# Minibinder replacements against a putative nucleic-acid-binding protein

The target is a putative nucleic-acid-binding protein from Thermodesulfobacteriota, implicated in transcription termination.

Target sequence: MGKGKHVPIRTCIFCGRKMAKYELLRLVLDDEKRPIWDRKKCLPGRGAYVCPRDECLRKLETQKGRRRLAKAFRGRLARENPELFKVLIEAAGGQDKYDQNQDL

Starting binder: QYHFNYNLDAGPGDEEYVVLDIIYYYLEKNGLEEIKDLSKKDKKFIVKSFKKHHGEYYKEYKDAFKKYLN

Predicted structure:
């Protein structure tokens, strides 16, 4: 927890690490029940959280990872989003520089 | 004034974290310091508001609410 106030914690659906919510990428379902990136963390509904690390994001391109994503949305995921990995890896490039060690 | 309908967790075991977020947001917005400062009316409102906006998920969160609000 952060010092002096409550810090929200979430678990990455792929690696299981518990991290501050602001360090994770939030996914939600759009109106067509496709997983999309919730950049501002303000969209309603159930969210799934993913580490911005390449190792975790790469799981979106695997069948096992896509099944984990679908399970996270409790059977409400109706369509795949083939561009999701690309969008998230680009977003992680900005966050990853800060949170994932400067070596990357 | 009170709005907490976002950021539900889909990951296993995060129901407690979501509930804690909801409770602490309520405490902050109402000038309360600790969970024990919540009145029976406050607790009822928090749960009722969650049911209104996320009722389909309530069964998953029920035990977490019971743990921290009871």
């Amino acid at each position: 927890m952060g010092k002096g106030k409550h810090v929200p914690i979430r678990t990455c659906i792929f690696c299981g690490r518990k991290m501050a919510k602001y360090e994770l990428l939030r996914l939600v379902l759009d109106d067509e029940k496709r997983p999309i990136w919730d950049r501002k963390k303000c969209l309603p509904g159930r969210g799934a959280y993913v580490c911005p690390r390449d190792e975790c994001l790469r799981k979106l391109e695997t069948q096992k990872g896509r099944r984990r994503l679908a399970k996270a949305f409790r059977g409400r995921l109706a369509r795949e989003n083939p561009e999701l990995f690309k969008v998230l890896i680009e977003a992680a490039g900005g966050q990853d520089k800060y949170d994932q060690n400067q070596d990357l | 004034q009170y709005h907490f309908n976002y950021n539900l967790d889909a990951g296993p075991g995060d129901e407690e974290y979501v509930v804690l977020d909801i409770i602490y947001y309520y405490l902050e917005k109402n000038g309360l310091e600790e969970i024990k400062d919540l009145s029976k009316k406050d607790k009822k409102f928090i749960v009722k508001s969650f049911k209104k906006h996320h009722g389909e998920y309530y069964k998953e969160y029920k035990d977490a609410f019971k743990k921290y609000l009871n």

All structures and outcomes here are computed, and none has been measured.

## 1. D14Q, V18A, Y57H

Binder D14 hydrogen-bonds to target T11 and rests against R10, V18 grazes R10, and Y57 lies on target R46. Predicted binding is reduced relative to the starting design, which remains the current lead. The mutant cannot be placed reliably, leaving the cause unresolved.

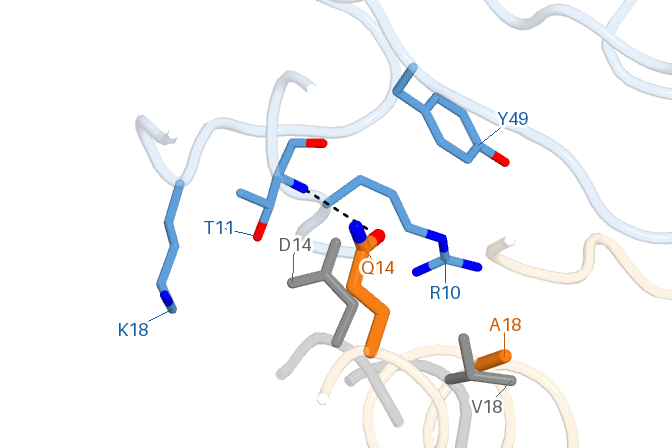
D14Q and V18A near target R10 and T11, with old side chains gray, new ones orange and target residues blue. Each close-up shows one of several predicted models, with close polar atoms joined by dashes; the description keeps to bonds found in a majority of the models.

## 2. L8V, D9W, D14T

In the binder's loop, L8 makes a backbone hydrogen bond with target G47, D9 forms a salt bridge with R10, and D14 engages T11. The combination is computed to be strongly unfavorable, with no dependable pose. Removing two carboxylates beside an arginine is a plausible cause.

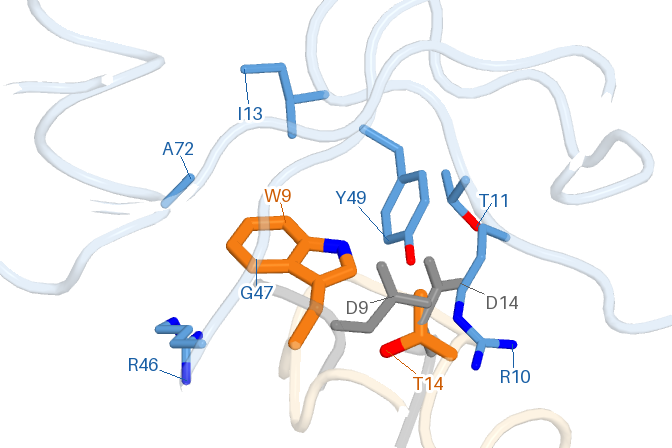
D9W and D14T near target R10, T11 and Y49.

## 3. A10S, D14E

Binder A10 sits against target R46, A48 and A72, while D14 hydrogen-bonds to T11, including its backbone. Predicted binding is reduced. S10 adds hydrogen bonds to the target G47 and A72 backbones but leaves A48. E14 still bonds to T11 but loses its backbone and the R10 packing, suggesting that glutamate is too long here.

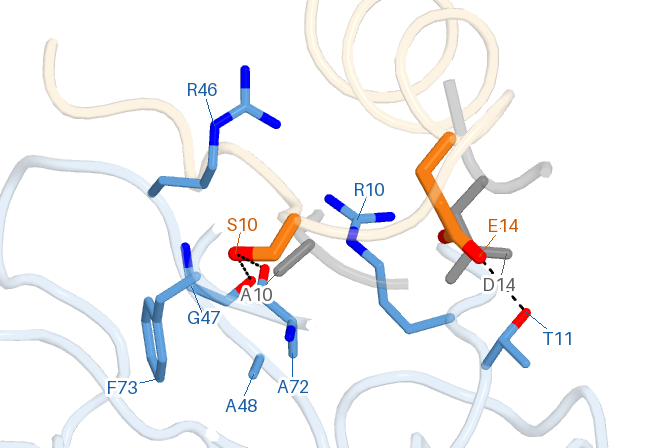
A10S and D14E near target T11, G47 and A72.

## 4. Y6E, D9N, D14G

Binder Y6 contacts target C42, D9 pairs with R10, and D14 holds T11. This mutant is computed to be unfavorable. E6 takes up a salt bridge with R10, which neutral N9 cannot keep. G14 makes no lasting contact, and binder P12 moves against T11. The new contacts apparently cannot make up for the aspartates.

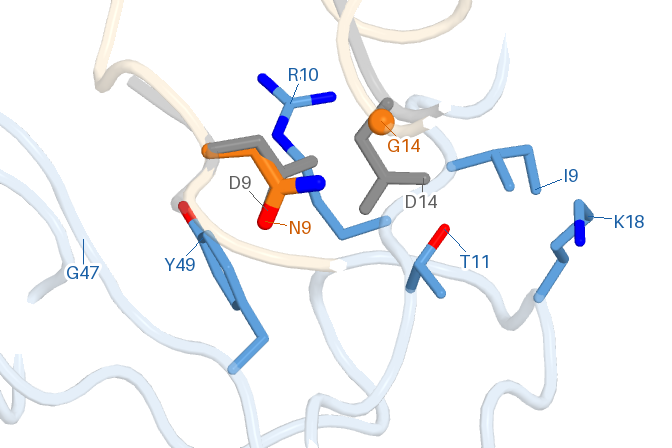
D9N and D14G near target R10, T11 and Y49.

## 5. Y6G, Y17L

Binder Y6 lies on target C42, and Y17, in the first helix, covers I9 and K18. Predicted binding is reduced, and the binder's placement becomes uncertain. Lost aromatic surface may contribute, but the replacements cannot be separated.

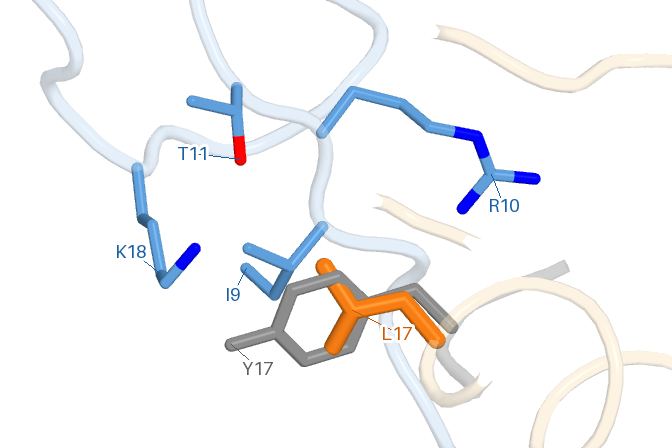
Y17L near target I9 and K18.

## 6. N5Q, Y24L, Y57Q

Binder N5 has no persistent target contact, Y24 rests on target H6, and Y57 on R46. The set is computed to be unfavorable. Q5 stays free and L24 still meets H6, but Q57 leaves R46. Losing a ring against that arginine may account for the decline.

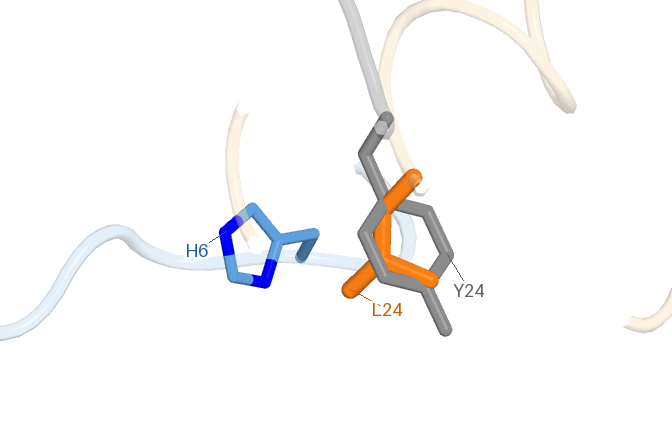
Y24L beside target H6.

## 7. D14Q, L20S, D21Y

Binder D14 engages target T11, and L20 brushes H6. D21, in the first helix, hydrogen-bonds to H6, touches P8 and pairs with R10. Predicted binding is sharply reduced, and no reliable complex emerges. Removing two acids around R10 likely costs charge complementarity.

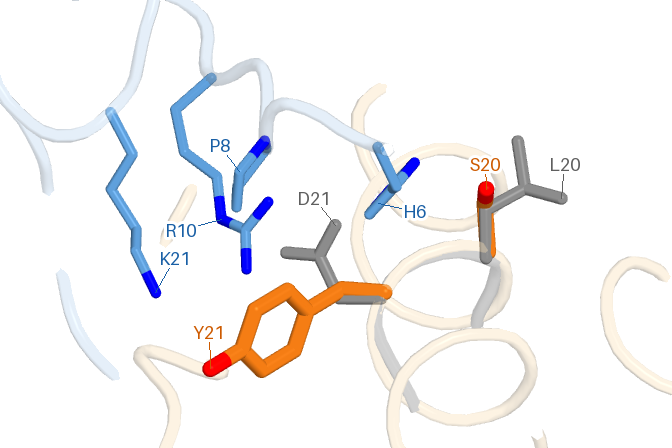
D21Y and L20S near target H6, P8 and R10, with the mutant overlaid on the earlier pose.

## 8. N7I, Y17N

Binder N7 hydrogen-bonds to target R26 and the K41 backbone, while Y17 covers I9 and K18. Predicted binding is essentially unchanged, and the current lead stays. I7 settles on target P44, and N17 keeps only I9. Binder D9 gains a backbone hydrogen bond to R26 but stops packing against Y49. These gains and losses may cancel.

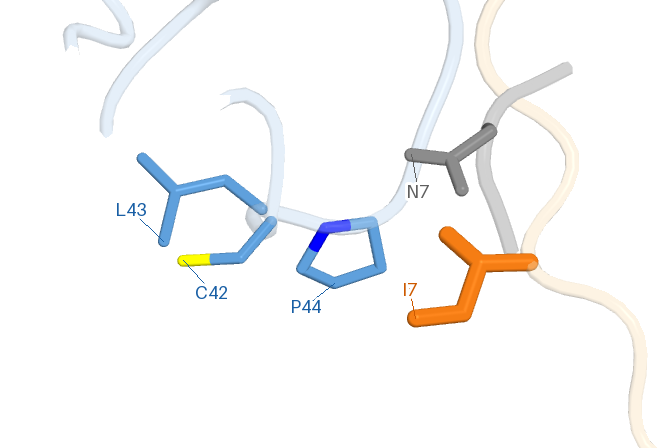
N7I near target C42, L43 and P44, with the old binder overlaid on the new pose.

## 9. L8P, H54Y

Binder L8 shares a backbone hydrogen bond with target G47, whereas H54, in a later loop, has no regular contact. Predicted binding is improved, and the mutant becomes the current lead. P8 only skims target G45 and R46, and Y54 stays off the target. Binder N7, however, now meets P44 and hydrogen-bonds to the L43 backbone. Proline may stiffen the loop in a useful shape, though neither replacement is tested alone.

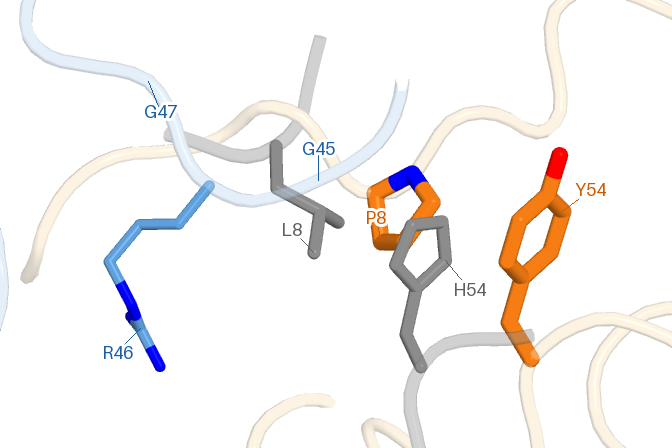
L8P and H54Y, shown with target G45, R46 and G47.

## 10. P8E, Y17Q

In the current lead, P8 lightly contacts target G45 and R46, and Y17 lies over I9 and K18. The pair is computed to be strongly unfavorable, with no trustworthy pose. A looser loop could be responsible, perhaps compounded by the missing ring.

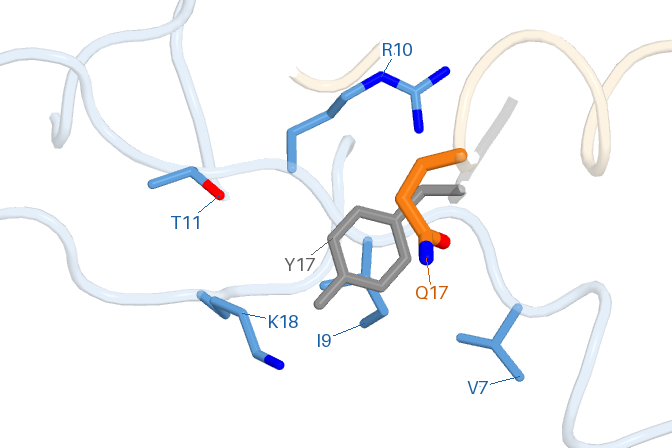
Y17Q near target I9 and K18.

## 11. P12D, D14A

Binder P12 rests on target A72, and D14 bonds to T11. Predicted binding is greatly reduced, and the complex is poorly defined. Alanine has no side-chain hydrogen-bond acceptor, and an acid two positions earlier appears to be no substitute.

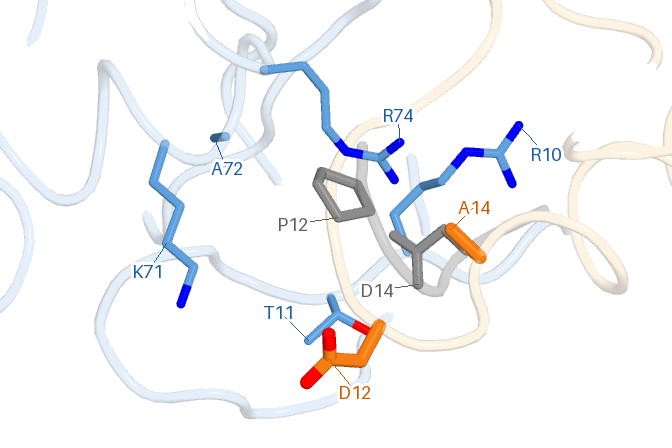
D14A and P12D near target T11 and A72.

## 12. Y17R, Y57L

Binder Y17 contacts target I9 and K18, while Y57, in the third helix, now just reaches G45 and R46. This mutant is computed to be highly unfavorable and has no settled position. R17 may be repelled by target K18 and R10, although Y57L could also contribute.

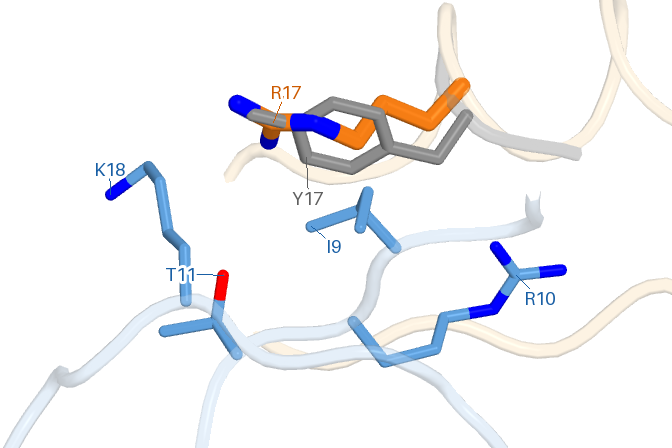
Y17R near target I9, R10 and K18.

## 13. Y17Q, E60Y

Binder Y17 lies against target I9 and K18, and E60, in the third helix, forms salt bridges with R46 and R74. Predicted binding is much reduced, without a credible pose. Tyrosine cannot replace those charge pairs, but Y17Q, shared with mutant 10, may matter too.

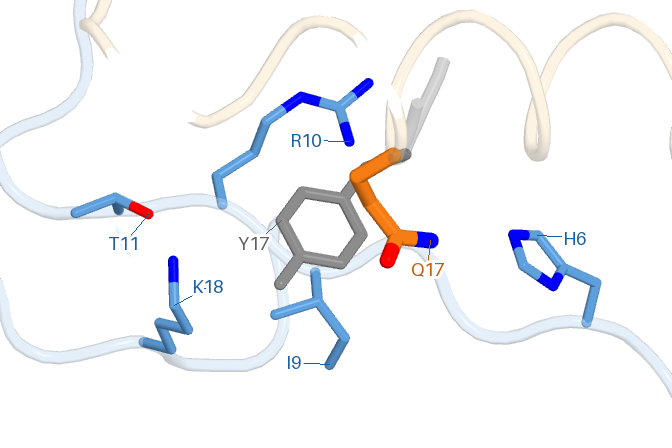
Y17Q beside target I9, T11 and K18.

## 14. E15Q, D21Y

In the binder's first helix, E15 pairs with target R74 and D21 with R10. Together the replacements are computed to be very unfavorable, and docking is uncertain. Both remove negative charge facing an arginine, which probably explains the loss.

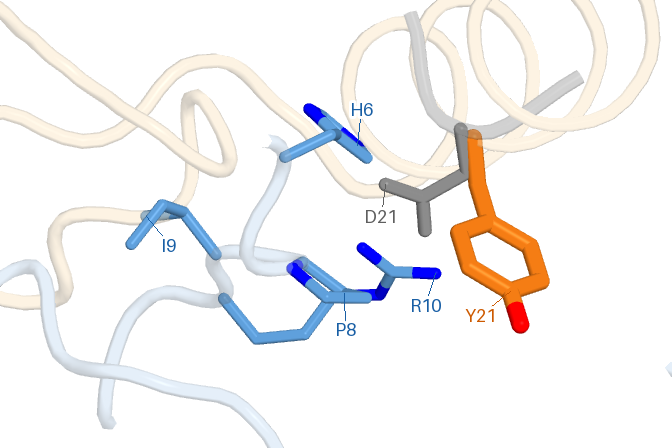
D21Y near target H6, P8 and R10, with the mutant superposed on the earlier pose.

## 15. D9G, P12F

Binder D9 now forms salt bridges with target R10 and K21 and hydrogen-bonds to Y49 and the G47 backbone. P12 contacts A72. Predicted binding is reduced. The pose shifts: G9 makes only glancing contact, F12 lies on target R68 and K71, and binder N7 leaves P44. The added aromatic packing seems insufficient to replace the aspartate's polar network.

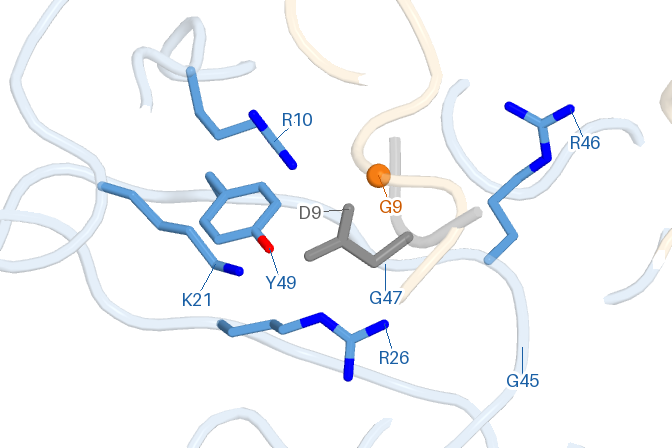
D9G near target R10, K21, G47 and Y49.

## 16. P12A, Y17F, E60D

Binder P12 touches target A72, Y17 covers I9 and K18, and E60 bridges R46 and R74. The combination is computed to be unfavorable. The binder adopts a different pose, with A12 grazing R74, F17 retaining I9 and K18, and D60 pairing with R46 and R76. Shorter side chains at 12 and 60 may drive the rearrangement.

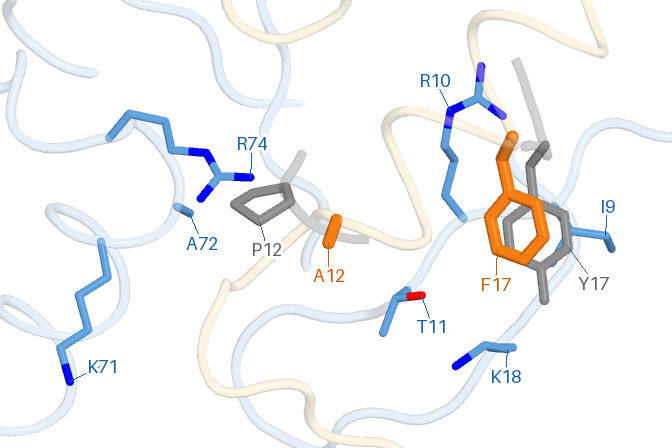
Y17F and P12A near target I9, K18, A72 and R74.

## 17. Y24H, E33K, S49T

Binder Y24 rests on target H6, loop residue E33 skims M1 and G2, and S49, in the second helix, makes no sustained contact. Predicted binding is improved, making this mutant the current lead. H24 keeps the H6 packing and adds a hydrogen bond, while K33 and T49 stay clear of the target. Binder Y2 also gains contact with P44 and a hydrogen bond to the C42 backbone. Histidine's polar ring plausibly helps, but its share is not isolated.

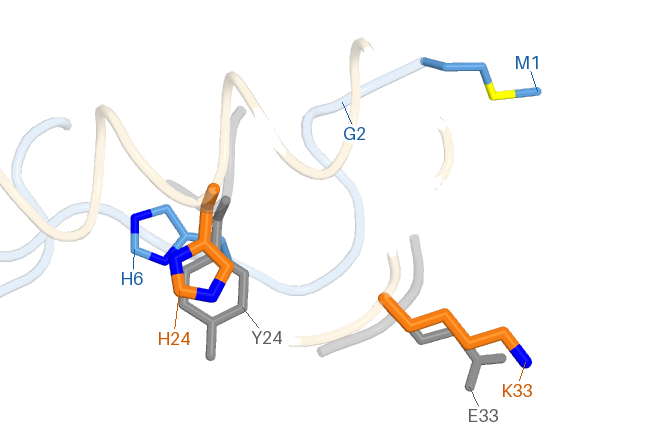
Y24H and E33K near target M1, G2 and H6.

## 18. D21Y, E28D

Binder D21 engages target H6, P8 and R10, whereas E28, further along the helix, has no stable contact. Predicted binding is severely reduced, and no placement is reliable. D21Y is the likelier cause, since it trades a small acid for a bulky neutral ring, and all three mutants carrying it fare very poorly.

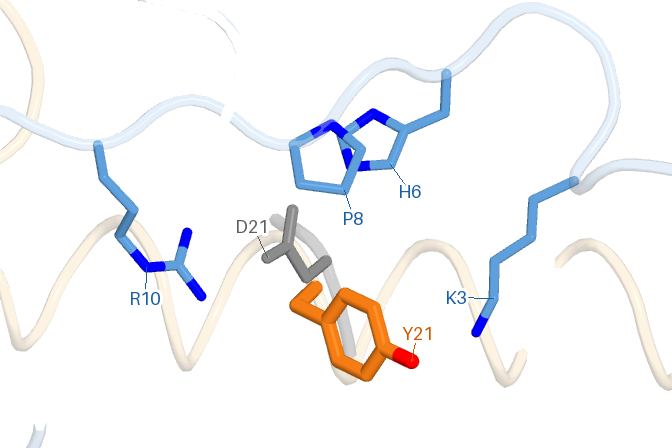
D21Y near target H6, P8 and R10, with the mutant aligned to the earlier pose.

## What the predictions favor

The best design is mutant 17, which carries L8P, Y24H, E33K, S49T and H54Y. Its predicted binding is greatly improved over the start, and its interface is modelled with confidence.

Final binder: QYHFNYNPDAGPGDEEYVVLDIIHYYLEKNGLKEIKDLSKKDKKFIVKTFKKHYGEYYKEYKDAFKKYLN

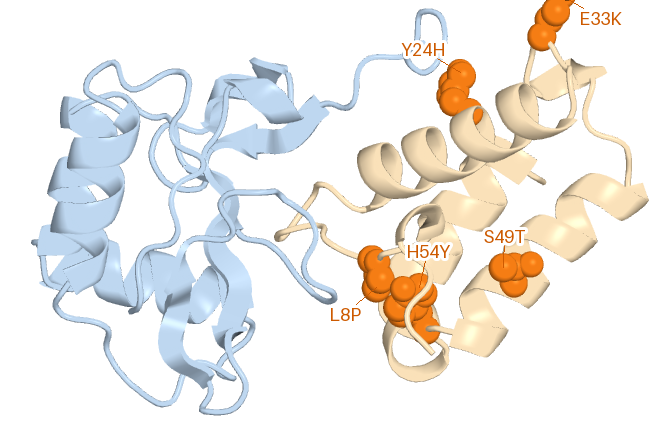
The final complex, with the target pale blue, the binder pale orange and side chains that differ from the start as orange spheres.

The predictions favor acidic side chains against this basic target. Binder D9 pairs with target R10, K21 and R26, D21 with R10, E15 with R74, and E60 with R46 and R74. D14 hydrogen-bonds to target T11, and every mutant replacing it loses predicted binding, even with glutamate.

The binder's opening loop follows target residues 42 to 47, with Y2 and F4 at C42, N7 at P44 and G45, and backbone hydrogen bonds from D9 and G11 to G47. Proline appears suitable at 8, and at 12 against target A72. On the first helix, the favored design has tyrosine at 17 over target I9 and K18, although asparagine is tolerated alongside N7I, and a hydrogen-bonding histidine at 24 against target H6.

The predictions argue against neutralizing or resizing the interface acids, placing bulky rings at 9 or 21, or introducing arginine at 17. Because every mutant combines replacements, these preferences for single positions remain inferences.